# A nanobody against bacterial ClpS

The target was a bacterial protein containing the core domain of the adaptor ClpS, and its sequence may represent one domain of a larger protein. The binder was a 122-residue nanobody.

Target sequence: MNAIGIPELLERSAHQTQGAGRHRVVIHNNDTTSYEDVIMILIAATGCDTQEAVIETWEAHTFGQANVHFADVSECEDVALVISSIGVRTEVLPEWND

Starting nanobody: QVQLQESGGGLVQAGGSLRLSCAVSGSIFSKLNLGWYRQAPGKQREFVASITSAGRTFYRDSVKGRFTISRDNAKNTVYLQMNSLKPEDTAVYYCNAWPLDMRDGIELYEYWGQGTQVTVSS

Computed backbone of the complex, before any changes:
Amino acid sequence: MNAIGIPELLERSAHQTQGAGRHRVVIHNNDTTSYEDVIMILIAATGCDTQEAVIETWEAHTFGQANVHFADVSECEDVALVISSIGVRTEVLPEWND
Amino acid sequence: QVQLQESGGGLVQAGGSLRLSCAVSGSIFSKLNLGWYRQAPGKQREFVASITSAGRTFYRDSVKGRFTISRDNAKNTVYLQMNSLKPEDTAVYYCNAWPLDMRDGIELYEYWGQGTQVTVSS
Repeated sequence: MNAIGIPELLERSAHQTQGAGRHRVVIHNNDTTSYEDVIMILIAATGCDTQEAVIETWEAHTFGQANVHFADVSECEDVALVISSIGVRTEVLPEWND
Repeated sequence: QVQLQESGGGLVQAGGSLRLSCAVSGSIFSKLNLGWYRQAPGKQREFVASITSAGRTFYRDSVKGRFTISRDNAKNTVYLQMNSLKPEDTAVYYCNAWPLDMRDGIELYEYWGQGTQVTVSS
């Protein structure tokens, strides 16, 4: 049986679309941390450029949360610790299609 | 018309110190967020340190405790004091400035200097 069944196909497709990482770091909007501080901590924690950090900060402000990093769980936990050090609520979550 | 001019680079032995300066003109300096980045040959430009318009500072882990960013609003100048220099700190250092204006969505007006070479010999 070399044909891919529907459940196996969905599982395989999920792995292909998530090829960069298995976990994500999510930041949540808050009213007490300035946008500049959030932008700066994202750069320091993830190594992204300023434009990416601005977009992620705007997403958190506009939609309530933003994905800011994708990696294995250990790296995501390290990143989340750095981000949360300035009071930004931060979570490490598995990607849905894992 | 924002202009950034770095100075203070040079050759220094490991363990030594340098102070980089970046003079900024053409904008209201007190409203700028400022930073230092560096780029070694064949590598991507990387974050070193930053200071917000409110004066809060952030550092790359590898430079914490050795480098200090500061700003002097009266002189329109941002500084990077680099102590305990290591050969891996060798790079061109760039000053960077941006005002944040979230009222226009995600528009970014980011300005860069031309860079100053720092070489740390072993």

The site was mostly helical. The nanobody's CDR2 lay near target Asp37, Met40 and Ile41, while CDR3 reached from target Tyr35 across to Thr50, Val54 and Trp58. Numbering is sequential along each chain, with no antibody scheme applied.

All structures and outcomes here were computed from models of the interface, and none was measured. Each variant was made from, and compared with, the best design so far, called the baseline.

## CDR3 near target Thr50 and Trp58

Leu108Pro was strongly disfavored by the calculation. The binder's Leu108 had rested against target Thr50, Gln51 and Val54, and with proline the complex could not be modelled reliably. Proline has a shorter reach and constrains the backbone, either of which might have unsettled the loop.

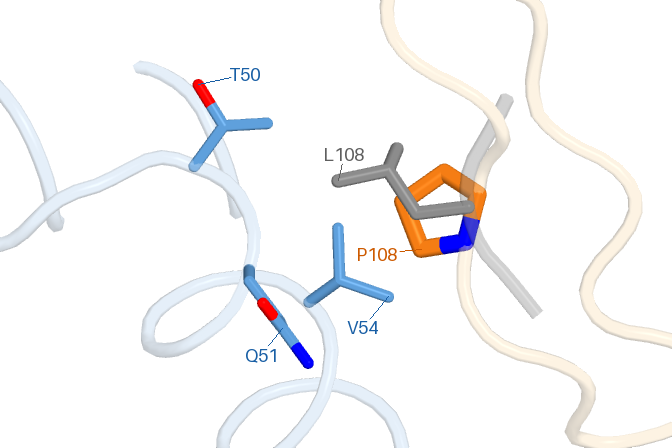
Leu108Pro beside target Thr50, Gln51 and Val54, with the old side chain gray, the new one orange and target residues blue. These views use one predicted model apiece and draw its polar contacts as dashes; the text goes by what most predictions agree on, which may be fewer bonds.

Leu108His was expected to be a much weaker binder, and it too lacked a dependable binding mode. Histidine leaves the backbone free but puts a polar ring where leucine had touched those three target residues. Together, the two substitutions suggested a need for a nonpolar side chain of leucine's shape.

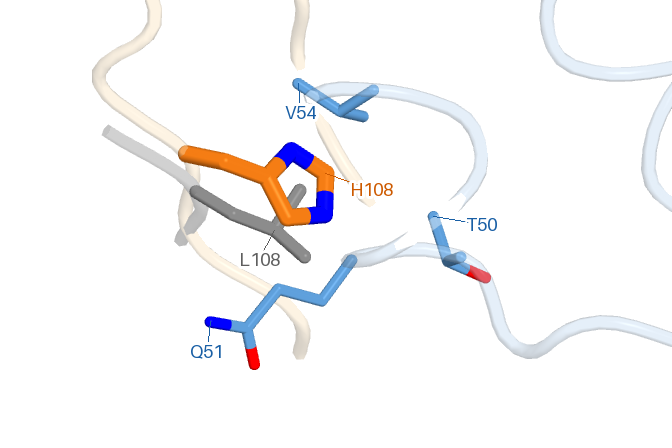
Leu108His, laid onto the baseline pose, with target Thr50, Gln51 and Val54.

Gly105Glu made no appreciable difference to the calculation and was not kept. The glycine had only grazed target Trp58, and the glutamate found no lasting partner, so the added charge probably faced solvent.

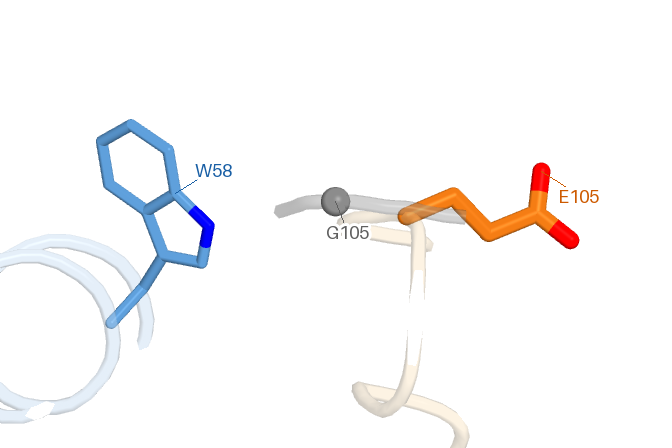
Gly105Glu near target Trp58.

The calculation heavily disfavored Leu100Asn/Glu110Leu. The binder's Leu100 had touched target Tyr35, Glu36 and Ile39, and its Glu110 had hydrogen-bonded to target Thr50. The variant, whose placement was uncertain, made a hydrophobic contact residue polar and removed a hydrogen-bonding side chain. Either change could have been responsible.

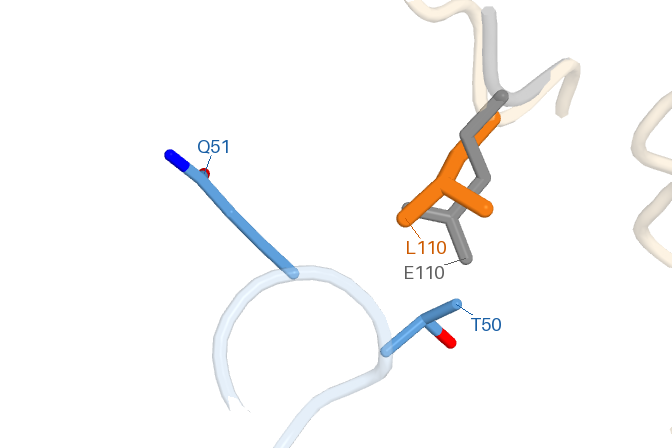
Glu110Leu, overlaid on the baseline pose, with target Thr50 and Gln51.

## CDR2 and CDR3 along the target helices

Phe58His/Leu100Val was predicted to bind far more weakly. The binder's Phe58 had spanned target Asp37, Met40, Ile41 and Ile86, a largely nonpolar patch. Histidine is smaller and more polar, and valine shortens the reach of position 100 toward target Tyr35 and Ile39. No trustworthy pose emerged, and the two effects could not be separated.

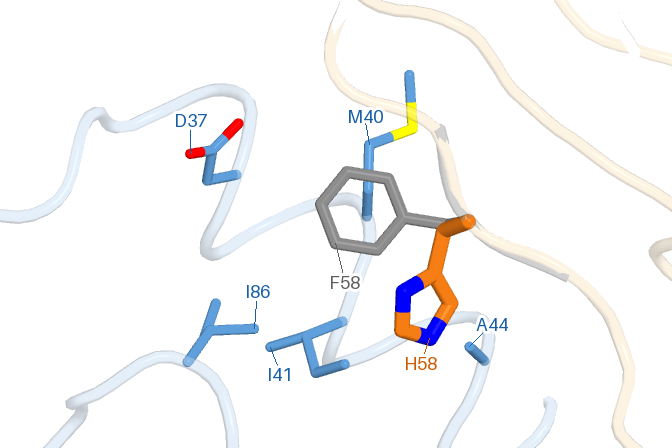
Phe58His, laid onto the baseline pose, with target Asp37, Met40, Ile41, Ala44 and Ile86.

Arg56Ser/Ile106Val was favored by the calculation and became the baseline. The binder's Arg56 had formed a salt bridge with target Asp37 and touched Ile86, whereas serine made just a hydrogen bond to Asp37. At binder position 106, isoleucine had met target Ile55 and Trp58, and valine met Val54 and Trp58. The smaller side chains may have let the loops seat more comfortably, though neither was tested alone. The salt bridge was evidently dispensable in this combination.

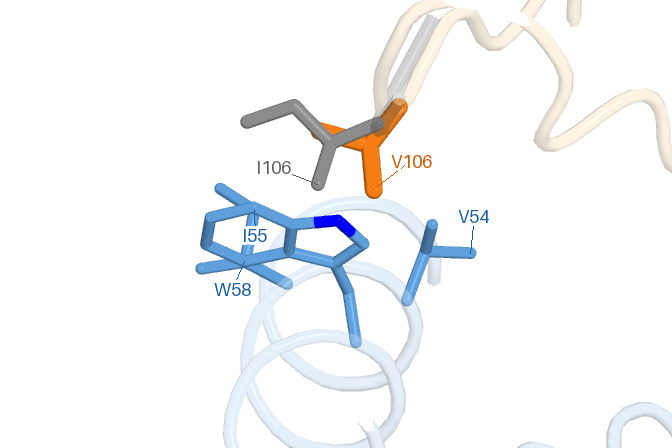
Ile106Val with target Val54, Ile55 and Trp58.

## CDR3 near target Tyr35

Met102Arg was expected to be a far weaker binder. In the new baseline, the binder's Met102 lay against two aromatic target residues, Tyr35 and Trp58. Arginine is also long and flexible, but its charged tip may have suited that surface poorly, and the model settled on no clear arrangement.

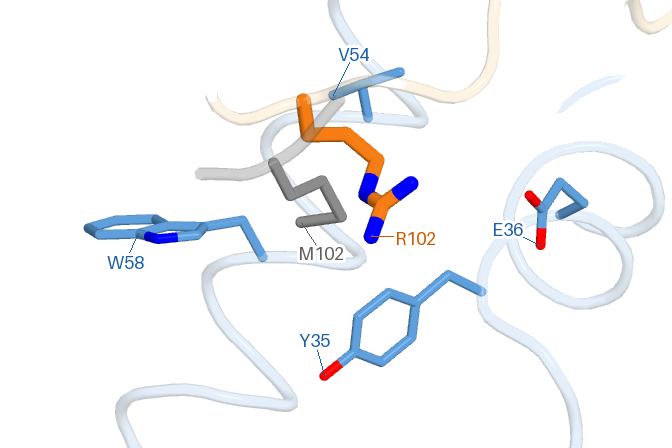
Met102Arg, overlaid on the baseline pose, with target Tyr35, Glu36, Val54 and Trp58.

Lys31Leu/Met102Arg was likewise strongly disfavored. Binder position 31, in CDR1, had no persistent target contact with either side chain. Arg102 kept neither of methionine's aromatic contacts, the nanobody shifted, and its Asn33 and Thr52 came away from target Met40. The arginine was the likelier cause, since it had been so costly alone.

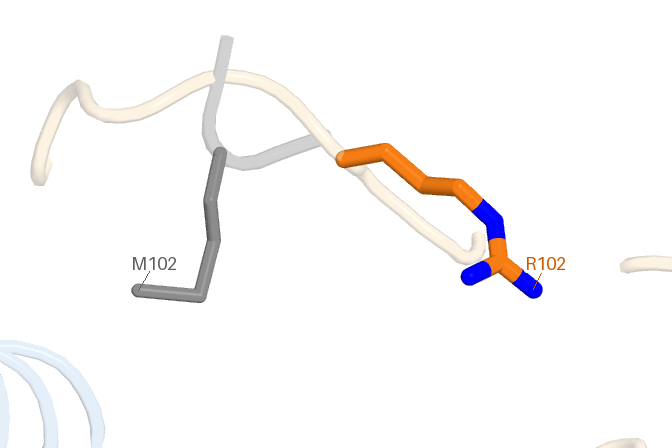
Met102Arg, with the old binder laid onto the new pose and no target residue close enough to draw.

For Met102Tyr/Leu108Asn, predicted binding fell steeply and the pose was unreliable. A rigid ring replaced the methionine beside target Tyr35 and Trp58, and a polar amide replaced the leucine beside target Thr50 and Gln51. Given the earlier results at position 108, the asparagine might have accounted for the loss, leaving tyrosine's effect unknown.

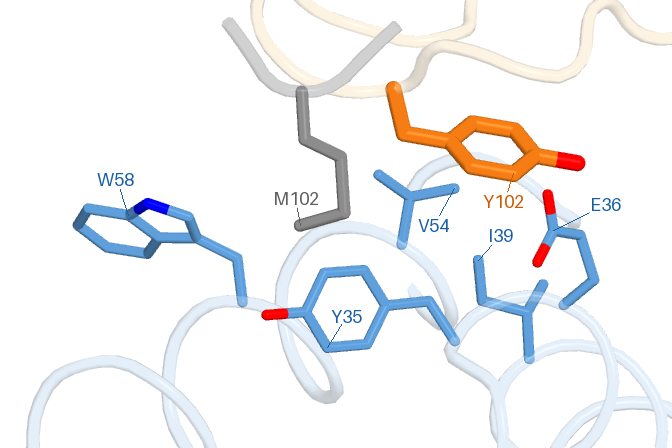
Met102Tyr, laid onto the baseline pose, with target Tyr35, Glu36, Ile39, Val54 and Trp58.

## CDR2 and the base of CDR3

Phe58Leu was sharply disfavored by the calculation. Leucine preserved the nonpolar character of the side chain covering target Asp37, Met40, Ile41 and Ile86, yet no credible pose was found. Hydrophobicity alone thus seemed insufficient, and the broad, flat phenyl ring probably mattered.

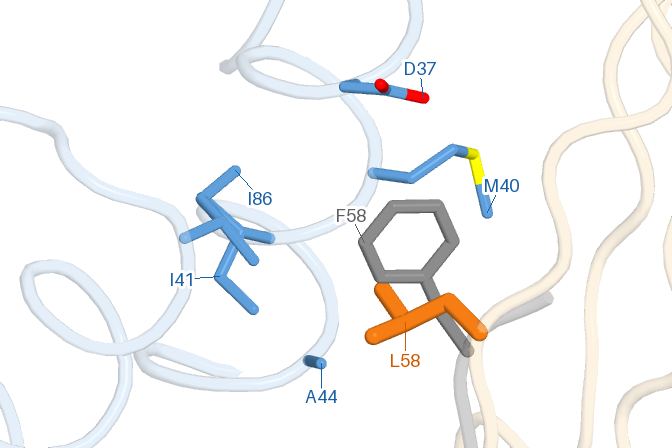
Phe58Leu with target Asp37, Met40, Ile41, Ala44 and Ile86.

Ser56Gln/Leu100Val was expected to bind much less tightly. The binder's Ser56 had hydrogen-bonded to target Asp37, and its Leu100 had touched target Glu36 and Ile39. The variant could not be placed with confidence. Valine at position 100 had now appeared in two large losses, which cast suspicion on it, but the longer glutamine could also have contributed.

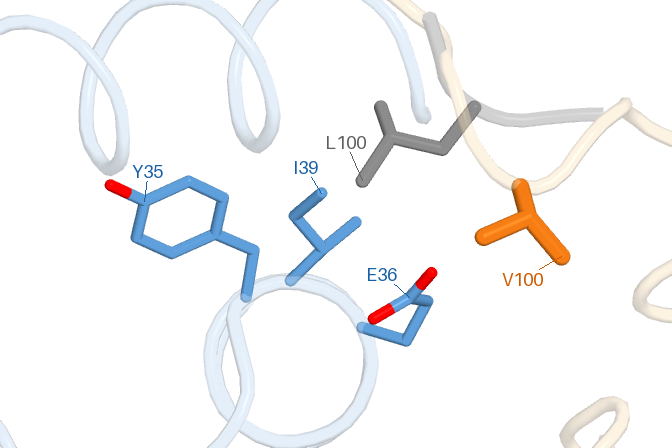
Leu100Val, overlaid on the baseline pose, with target Tyr35, Glu36 and Ile39.

Pro99Arg was expected to be a far stronger binder and was carried forward as the baseline. Neither proline nor arginine held a steady contact with the target, so direct interactions did not explain the gain. Elsewhere, binder Phe47 picked up target Met40, Leu100 reached Val54, and Val106 reached Ile6. Binder Asn33 lost target Met40, and Thr52 lost both Glu36 and Met40. Removing proline's backbone constraint may have allowed CDR3 to settle differently.

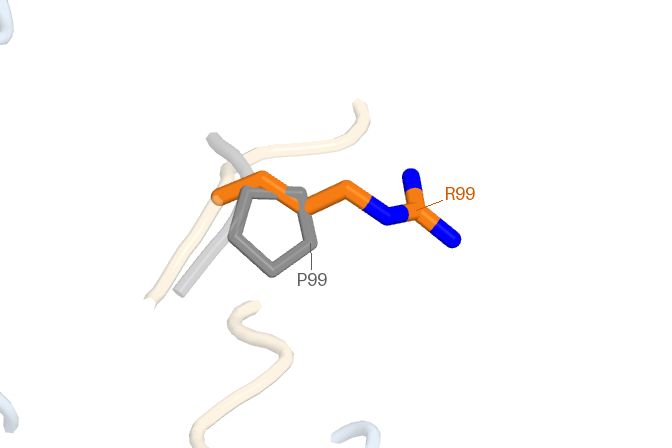
Pro99Arg, with the old binder laid onto the new pose and no target residue near enough to draw.

## CDR3 beside the target's N terminus

The calculation disfavored Leu108Phe/Tyr111His. In this baseline, the binder's Leu108 made a backbone-to-backbone hydrogen bond with target Ile4, and its Tyr111 touched target Asn2. Phenylalanine kept the contacts with Thr50, Gln51 and Val54 but lost that bond, and histidine let go of Asn2.

Binder Leu100 also lost target Tyr35, and Glu110 no longer nestled against Thr50. New contacts from binder Thr52 to target Glu36 and from Val106 to Trp58 apparently did not compensate. The pair may have loosened the hold on the target's N-terminal loop, though each substitution's share was unclear.

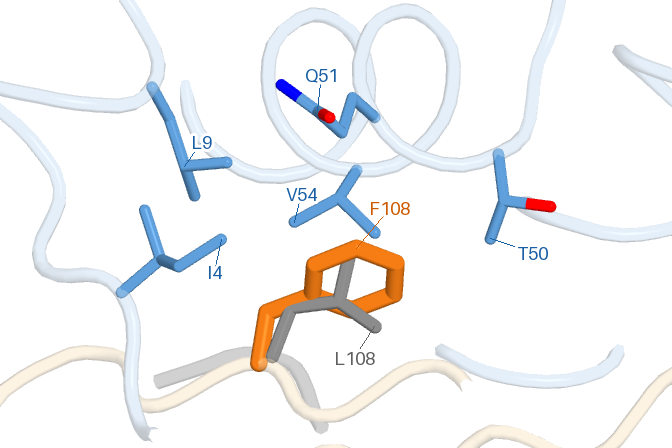
Leu108Phe with target Ile4, Leu9, Thr50, Gln51 and Val54.

Tyr109Phe left predicted binding essentially unchanged, and the baseline stood. The binder's tyrosine had touched target Ala3, while phenylalanine touched Met1. The hydroxyl group appeared to contribute little.

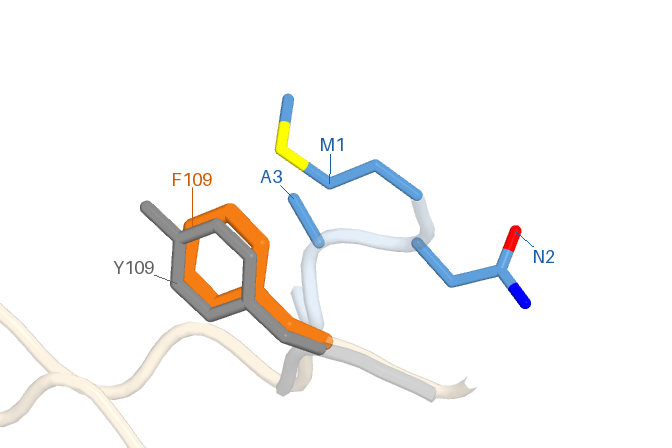
Tyr109Phe with target Met1, Asn2 and Ala3.

## Around target Glu36 and Met40

Phe58Arg/Leu108Gly was very strongly disfavored. It put a charge where the binder's ring had covered target Asp37, Met40 and Ile41, and deleted the side chain facing target Thr50, Gln51 and Val54. Both positions had already proved sensitive alone, and the modelled complex was too uncertain to show which mattered more.

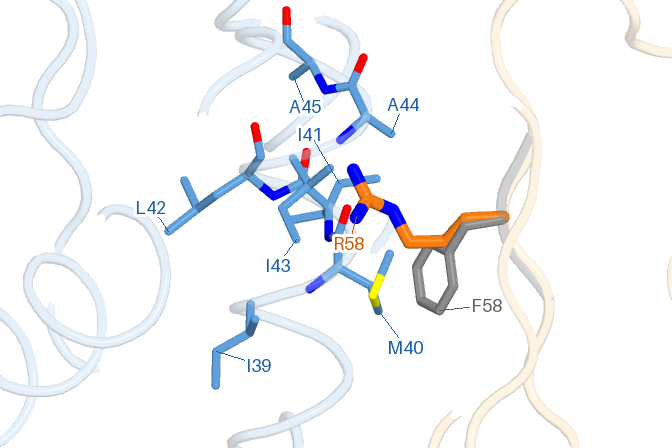
Phe58Arg, laid onto the baseline pose, with the target stretch from Ile39 to Ala45.

Asn33Ser/Leu100Phe was expected to be a weaker binder. In CDR1, serine turned a simple contact with target Glu36 into a hydrogen bond. Phenylalanine at binder position 100 kept target Tyr35 but exchanged Val54 for Ile39. The nanobody shifted, so that its Thr52 touched Glu36 and its Ser53 hydrogen-bonded to it.

Meanwhile, binder Val106 lost target Ile6, and Leu108 lost both Val54 and its backbone bond to Ile4. The extra polar contacts seemed not to repay the weakened CDR3 contacts, although neither substitution was isolated.

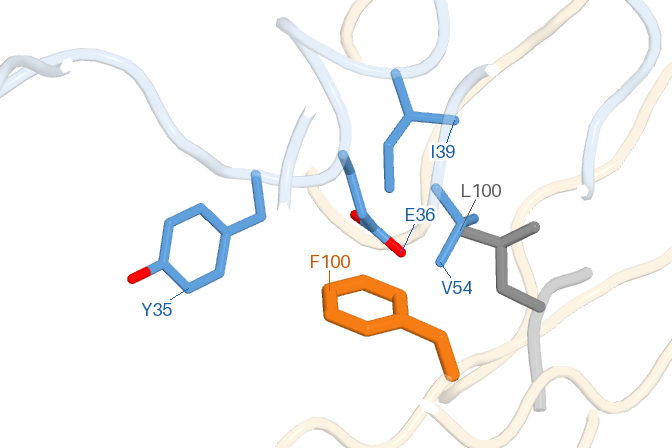
Leu100Phe with target Tyr35, Glu36, Ile39 and Val54.

## What the predictions favor against ClpS

The best design carried Arg56Ser, Pro99Arg and Ile106Val. It had a confidently modelled interface and was expected to be a far stronger binder than the starting nanobody.

Final nanobody: QVQLQESGGGLVQAGGSLRLSCAVSGSIFSKLNLGWYRQAPGKQREFVASITSAGSTFYRDSVKGRFTISRDNAKNTVYLQMNSLKPEDTAVYYCNAWRLDMRDGVELYEYWGQGTQVTVSS

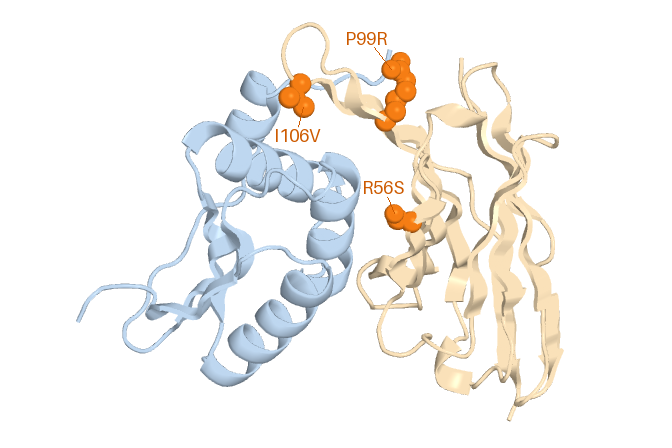
The whole final complex, with the target pale blue, the binder pale orange and side chains that differ from the start as orange spheres.

The predictions favored nonpolar side chains of closely matched shape. The best-supported were binder Phe58 over target Met40 and Ile41, Leu108 against Thr50, Gln51 and Val54, and Met102 beside Tyr35. Leu100 also seemed worth keeping, though it was only changed in pairs. Binder Phe47, Ser50 and Trp98 completed the cover of target Met40 but were never varied.

The favored polar contacts ran from binder Ser56 to target Asp37, from Glu110 to Thr50, and from the Leu108 backbone to Ile4. Valine at binder position 106 was favored together with Ser56, and arginine was much preferred to proline at 99, apparently indirectly. Glutamate at 105 and phenylalanine at 109 were tolerated.

The calculations argued against smaller or polar residues at binder positions 58 and 108, arginine at 102, and giving up CDR3's hold on target Val54 and the N-terminal loop for extra hydrogen bonds to Glu36.